The target is an RNA 2',3'-cyclic phosphodiesterase from Methylococcaceae, or possibly one domain of it: MKRLFFAIWPDECTRQQCVKIANAVVPEQAHSVQAANIHVTLLFLGNIDPDKEERFKQALAAVQAPRMTLCFDKLSFWKKPGILCLTTTNPSPEIESFVEVLSKLARGLGIPIDERPFKPHVTLAKKVKNQVSLGFDPIIWHSSSFSLVESCQVSSGIVYRTVGEWKANKA

The starting design is a 76-residue minibinder: MSDREASPAFEAAYDAAEDAYKEGDVEALLDFASAINDPEGLEALKEEFGVDDQELDDLLDAVVDFNPELFMEDEQ

Predicted starting complex, target first:
């Protein structure tokens, strides 16, 4: 069994923009997300057996990976979990449609998924106690691939391991 | 290779949170995330599952990723 989810990863420029925002706003007692772990989750799958993982990958061979553009223009504080994250005021119907493609494949394999609307976020910090306000230029996140990622718990914390990647065609 | 499997305690805590997610038990997920972020709740979860502080921090990452909409509140 592997703990799997679909995600997109930032390029280095976008990663550093996220790090810069986090460094400017993270309170003294909060814990910043490591630069290497900055990502956007597209769809959480949970514990998946090797047979379902293989069938999912086979089904994805026929799916064209889209080019994705997200605009992260809002700094959100989620009080209950103590999470500071980037969110968007400009949803993308194209990405919502792609997440629905992944969701349909998951349902076809008998994988329980959340049916609530997709709302992208980038976690910047944990153990945040109060909301933070900062004016910043929107971060434009470009992606030409998506990944199937394993969440691994190791002695130093969570490590993310890519177990599949699908790239968009040129143009 | 250098990757190790999670402890049995972490696996049990993760499975409990994932079961709540798969059952659509929104209240249980919110309570779990809130408890991890609260000193008294964190100690109760450590006692219940036998997990350490790092393991609970890692569980919070997972619980938030299950469905971030659950945690979207207008606190601003």
């Amino acid at each position: 069994m592997k703990r799997l989810f679909f995600a997109i990863w930032p390029d280095e420029c976008t990663r550093q923009q996220c790090v810069k925002i986090a460094n400017a706003v993270v309170p003294e007692q909060a814990h910043s997300v490591q630069a290497a772990n900055i990502h956007v989750t597209l769809l959480f799958l949970g514990n998946i057996d090797p047979d379902k993982e293989e069938r999912f990958k086979q089904a994805l061979a026929a799916v064209q990976a889209p080019r994705m553009t997200l605009c992260f223009d809002k700094l959100s504080f989620w009080k209950k979990p103590g999470i500071l994250c980037l969110t968007t005021t400009n949803p993308s119907p194209e990405i919502e449609s792609f997440v629905e493609v992944l969701s349909k494949l998951a349902r076809g394999l008998g994988i329980p998924i959340d049916e609530r609307p997709f709302k992208p976020h980038v976690t910047l910090a944990k153990k945040v106690k109060n909301q933070v306000s900062l004016g910043f230029d929107p971060i434009i996140w470009h992606s030409s691939s998506f990944s199937l990622v394993e969440s691994c718990q190791v002695s130093s914390g969570i490590v993310y391991r890519t177990v599949g990647e699908w790239k968009a065609n040129k143009a | 290779m250098s990757d190790r499997e999670a402890s049995p305690a972490f696996e049990a805590a993760y499975d409990a949170a994932e079961d709540a997610y798969k059952e659509g038990d929104v209240e249980a997920l919110l309570d779990f995330a809130s408890a991890i972020n609260d000193p008294e709740g964190l100690e109760a979860l450590k006692e219940e599952f036998g997990v350490d502080d790092q393991e609970l921090d890692d569980l919070l990452d997972a619980v938030v990723d299950f469905n971030p909409e659950l945690f979207m509140e207008d606190e601003q």

The site spans several target strands, which carry Phe5, His39, Thr41, Phe44 and Tyr160, and nearby loops, including those bearing Lys80 and Arg116. All structures and binding effects described here are computed, and none has been measured. Each mutant is made from, and compared with, the best binder so far, called the template.

## Mutant 1: Phe71Leu

Phe71, in the binder's C-terminal loop, rests against target Trp78 and Pro81. With leucine there, predicted affinity is essentially unchanged, and the template stays. Leu71 only grazes Pro81, which suggests that the aromatic ring's packing contributes little.

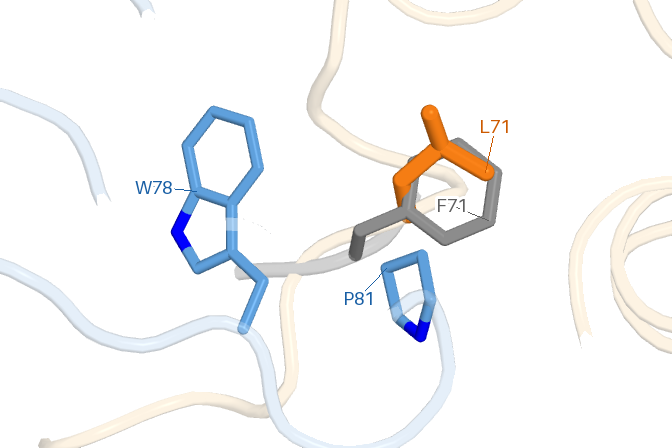
Phe71Leu beside target Trp78 and Pro81, with the old side chain gray, the new one orange and target residues blue. Dashes in these pictures mark polar contacts in a single prediction; the discussion ignores those that don't recur across predictions.

## Mutant 2: Phe66Met, Glu69Arg and Phe71Leu

Phe71Leu returns with Phe66Met and Glu69Arg. Phe66, in helix 4, touches target Phe44, while loop residue Glu69 lies against target Arg116 and forms a salt bridge with Lys119. Computed binding goes up, and this mutant becomes the template.

Met66 still meets Phe44, and Leu71 touches target Trp78. Arg69 pairs with target Asp114, lies against Phe118 and hydrogen-bonds to the backbone of Asp114, Arg116 and Pro117. Arginine's ability to donate several hydrogen bonds plausibly suits this loop, although its effect is not isolated.

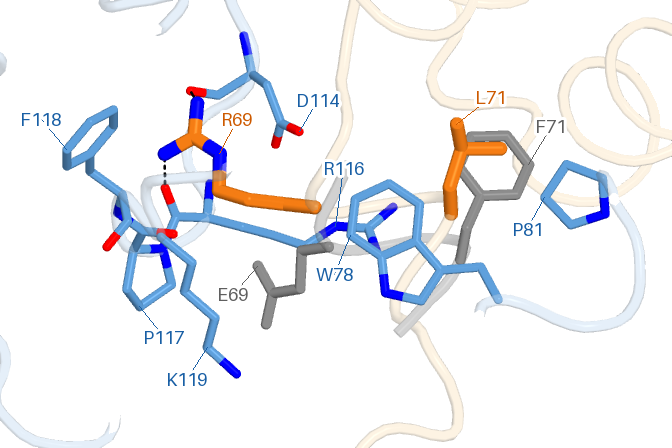
Glu69Arg and Phe71Leu with target Trp78, Pro81, Asp114 and Arg116 through Lys119.

## Mutant 3: Tyr21Asp

Tyr21, in helix 1, nestles against target Phe44, Ile113 and Asp114 and hydrogen-bonds to the Asp114 backbone. Predicted affinity decreases with aspartate, so tyrosine stays. Asp21 scarcely reaches Phe44; a short, charged side chain probably cannot cover this partly nonpolar patch.

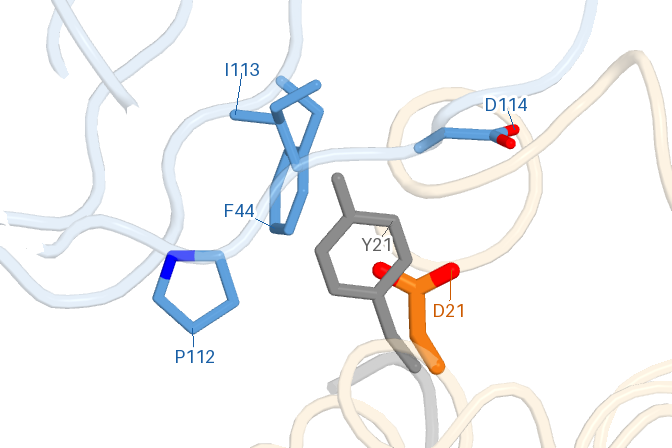
Tyr21Asp with target Phe44, Pro112, Ile113 and Asp114.

## Mutant 4: Asp65Glu and Leu70Ile

Asp65, in helix 4, touches target Phe5 and hydrogen-bonds to His39, Thr41 and Tyr160. Loop residue Leu70 leans on target Arg116. These conservative mutations leave computed binding about level and are not kept. Glu65 gives up the Tyr160 bond but reaches target Phe44, perhaps an even trade, and Ile70 still meets Arg116.

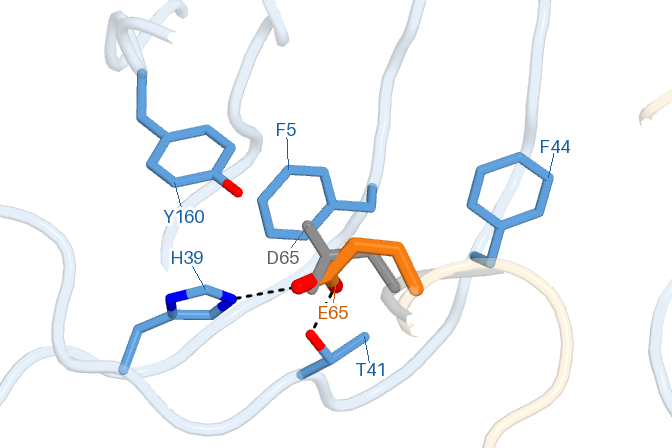
Asp65Glu with target Phe5, His39, Thr41, Phe44 and Tyr160.

## Mutant 5: Glu11Trp and Lys22Leu

In helix 1, Glu11 forms a salt bridge with target Arg3, and Lys22 contacts target Pro112. When both become hydrophobic, computed binding goes down, and the template stands. Trp11 and Leu22 touch the same partners, but the salt bridge disappears, as does the one between binder Arg69 and target Asp114. Lost charge pairing may contribute, though neither mutation is tested alone.

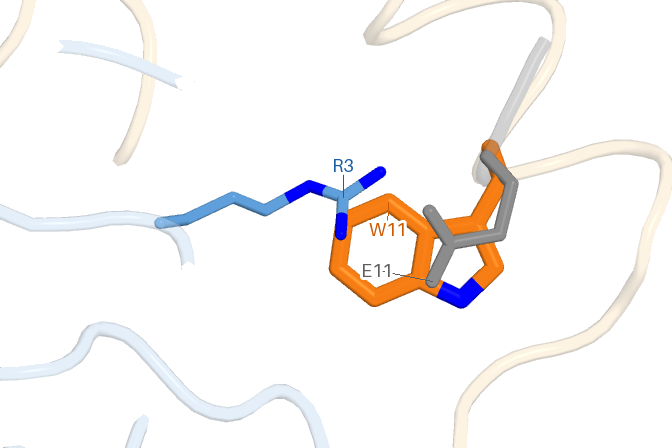
Glu11Trp beside target Arg3.

## Mutant 6: Asp61Val

Asp61, in helix 4, sits against target Lys126 and Ile158 and pairs with the lysine's charge. Predicted affinity holds steady with valine, which is not adopted. Val61 touches both residues, so the salt bridge appears dispensable when packing remains.

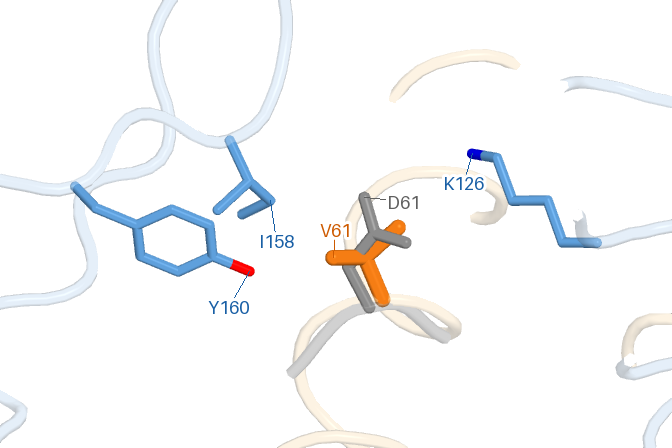
Asp61Val with target Lys126, Ile158 and Tyr160.

## Mutant 7: Tyr21Phe and Leu60Ile

Tyr21Phe removes the hydroxyl from the ring lying against target Phe44, Ile113 and Asp114. Leu60Ile reshapes a helix 4 residue that touches target Ile83 and Lys126. Predicted affinity decreases, and both are discarded.

Phe21 loses Ile113 and the bond to the Asp114 backbone, while Ile60 loses Ile83. Together with mutant 3, this suggests that tyrosine's combination of ring and hydroxyl matters, although Ile60 may share the blame.

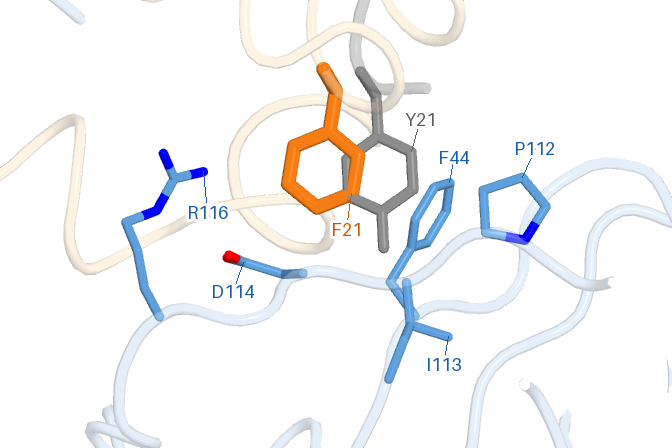
Tyr21Phe with target Phe44, Pro112, Ile113, Asp114 and Arg116.

## Mutant 8: Asn37Thr and Asp65Glu

Asn37, in helix 2, hydrogen-bonds to the backbone of target Pro81, and Asp65 to target His39, Thr41 and Tyr160. Computed binding hardly moves, leaving the template in place. Thr37 bonds to the neighboring target Lys80 backbone instead, and Glu65 again exchanges Tyr160 for Phe44. Both seem to substitute comparable contacts.

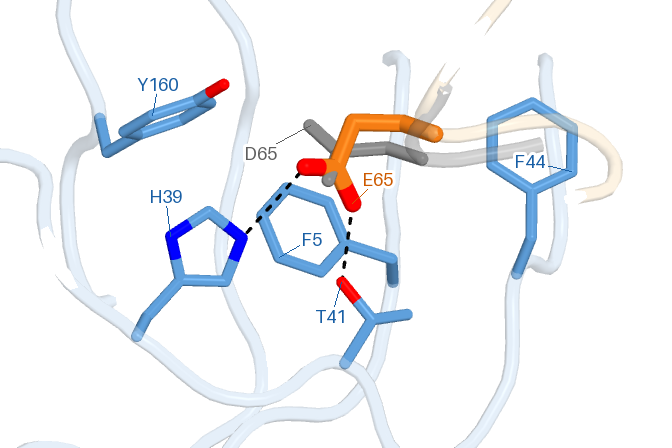
Asp65Glu among target Phe5, His39, Thr41, Phe44 and Tyr160.

## Mutant 9: Val26His and Ser34Glu

In helix 2, Val26 just brushes target Arg116, and Ser34 touches target Lys80. Predicted affinity increases, and both mutations enter the template. His26 lies against Arg116 and hydrogen-bonds to it, while Glu34 keeps the Lys80 contact. The new bond and the negative charge near a lysine could each help.

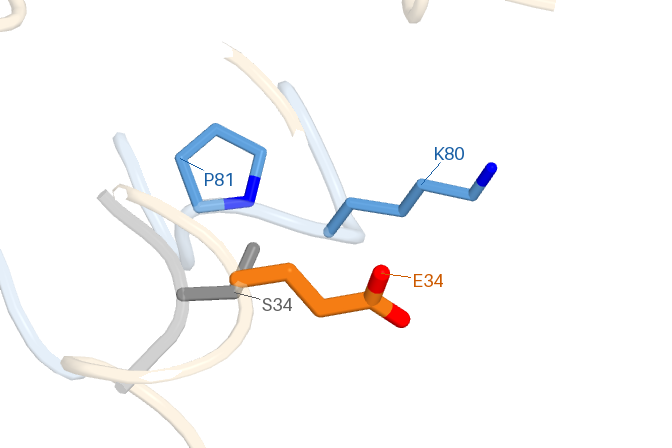
Ser34Glu beside target Lys80 and Pro81.

## Mutant 10: Ala62Glu and Asp65Leu

In helix 4, Ala62 has no lasting contact with the target, whereas Asp65 bonds to target His39, Thr41 and Tyr160. With both replaced, computed binding goes up, giving a new template.

Glu62 hydrogen-bonds to target Ser151, and Leu65 settles against target Phe5, Thr41 and Phe44. Stripping water from a carboxylate is costly, so leucine may suit these aromatic surroundings better despite the lost hydrogen bonds. Its contribution cannot be separated from that of Glu62.

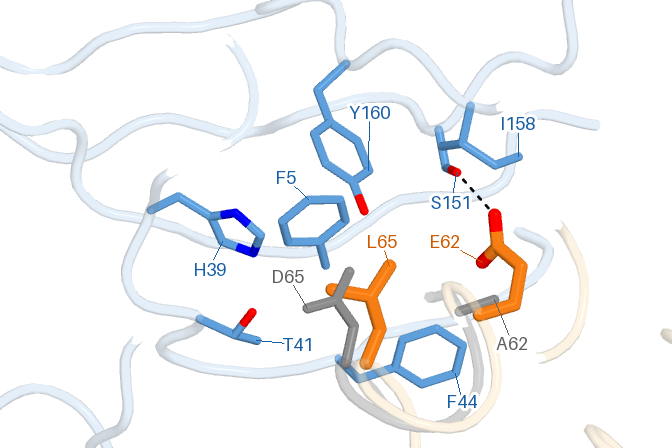
Asp65Leu and Ala62Glu with target Phe5, His39, Thr41, Phe44, Ser151 and Tyr160.

## Mutant 11: Met66Glu and Arg69Glu

Met66 contacts target Phe44, and Arg69 runs along target Arg116, Pro117 and Phe118. With glutamate at both positions, predicted affinity decreases sharply, and the mutant is dropped.

Glu66 leaves Phe44 to bond with target His39, Thr41 and Tyr160. Glu69 loses the Pro117 backbone bond and sits near the negative charge of target Asp114. Repulsion, lost packing and the cost of burying a charge are all plausible causes.

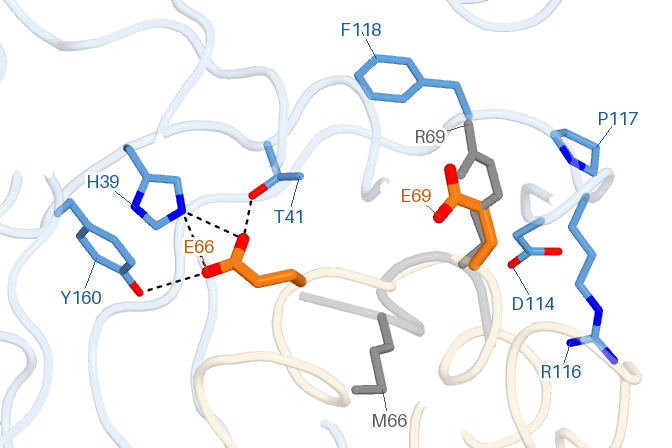
Met66Glu and Arg69Glu with target His39, Thr41, Asp114, Arg116 through Phe118, and Tyr160.

## Mutant 12: Asn37Asp and Leu70Ala

In this template, Asn37 bonds to the target Lys80 backbone and touches Pro81, while Leu70 meets target Arg116. Computed binding goes down, so neither mutation is retained. Asp37 exchanges its backbone bond for a salt bridge with target Lys129, and Ala70 hardly reaches Arg116. Aspartate's lack of a side-chain hydrogen-bond donor may matter, but either mutation could be responsible.

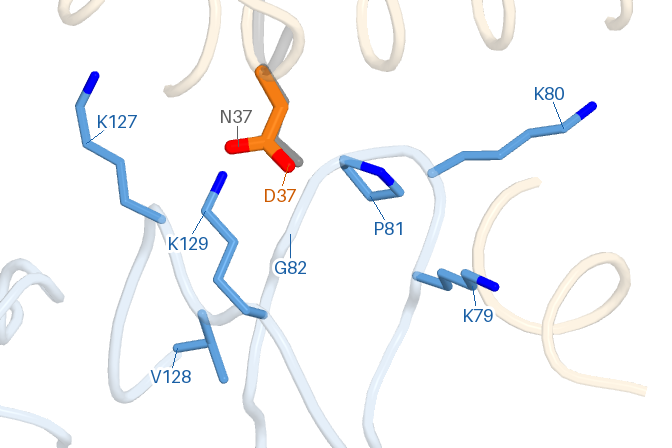
Asn37Asp with target Lys79 through Gly82 and Lys127 through Lys129.

## Mutant 13: Phe10Ile and Asn37Ser

Phe10, in helix 1, lies against target Arg3 and Gln153, and Asn37 engages target Lys80 and Pro81. A large decrease in predicted affinity follows, and the template is unchanged. Ser37 preserves the asparagine's contacts, but Ile10 loses Arg3 and only skims Gln153. The missing ring is therefore the likelier cause, though this is not tested separately.

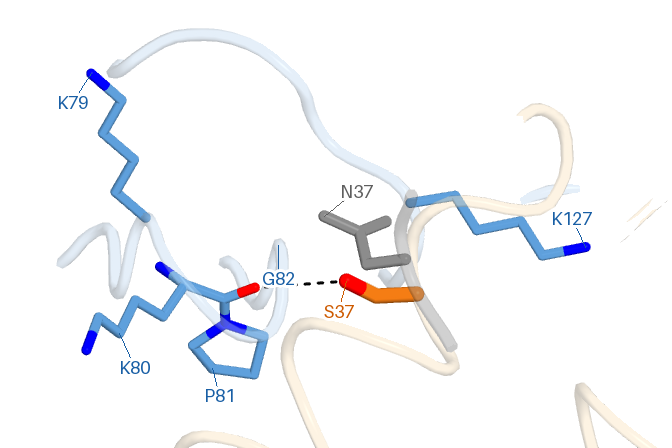
Asn37Ser with target Lys79 through Gly82 and Lys127.

## Mutant 14: Glu11Phe and Asp15Phe

Glu11 and Asp15, in helix 1, now make only glancing contact with target Arg3 and Asn47, respectively. Computed binding stays about the same, and the phenylalanines are not kept. Phe11 remains marginal, and Phe15 meets Asn47 as binder Glu18 loses hold of it, so gain and loss may cancel.

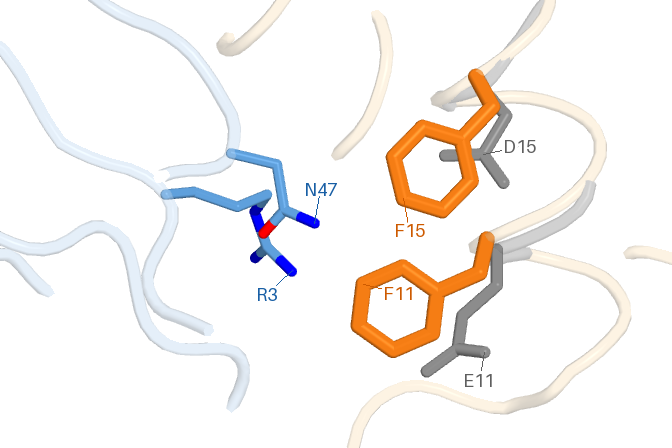
Glu11Phe and Asp15Phe with target Arg3 and Asn47.

## Mutant 15: Leu70Pro

Proline replaces the loop leucine that rests on target Arg116. Predicted affinity increases, and the mutation is kept. Pro70 contacts target Trp78 instead, while binder Asp31 gains a salt bridge, and Glu34 a backbone hydrogen bond, with target Lys80. Proline restricts the backbone and may favor a loop shape that seats the binder better.

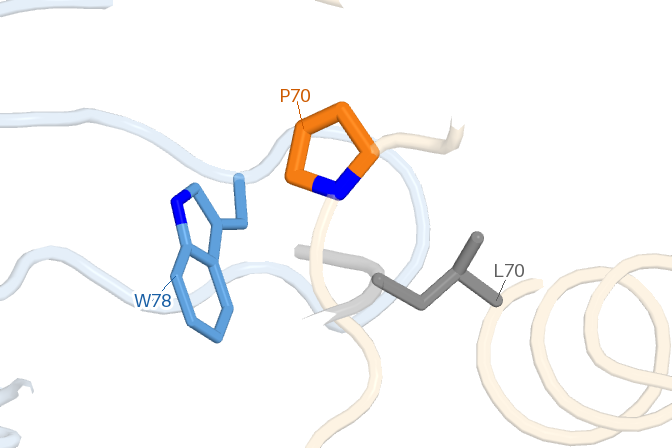
Leu70Pro beside target Trp78, with the old binder laid onto the new pose.

## What the target wants

Mutant 15 is the best design overall, with predicted affinity far above that of the start. It carries Val26His, Ser34Glu, Ala62Glu, Asp65Leu, Phe66Met, Glu69Arg, Leu70Pro and Phe71Leu, and its interface is modelled with confidence.

Its sequence is: MSDREASPAFEAAYDAAEDAYKEGDHEALLDFAEAINDPEGLEALKEEFGVDDQELDDLLDEVVLMNPRPLMEDEQ

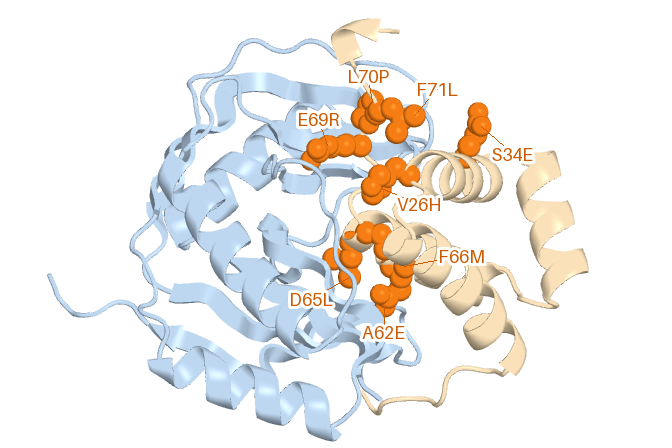
The final complex, with the target pale blue, the binder pale orange and side chains that differ from the start as orange spheres.

The predictions favor a nonpolar center, with binder Leu65 and Met66 against target Phe44, tyrosine at binder position 21 supplying both packing and backbone hydrogen bonds, and probably an aromatic ring at position 10. Around this center they favor polar partners: His26 for target Arg116, Asp31 and Glu34 for target Lys80, Glu62 for target Ser151, and a hydrogen-bond donor at position 37. In the binder's loop, they favor Arg69 along the target backbone and Pro70 against target Trp78. Of the retained mutations, only Leu70Pro shows a predicted gain on its own.

The predictions argue against replacing binder Tyr21, making positions 66 and 69 both acidic, and the pairs Phe10Ile with Asn37Ser, Glu11Trp with Lys22Leu, and Asn37Asp with Leu70Ala. New hydrogen bonds or salt bridges do not by themselves ensure that computed binding goes up, so each should be weighed against the contacts it displaces.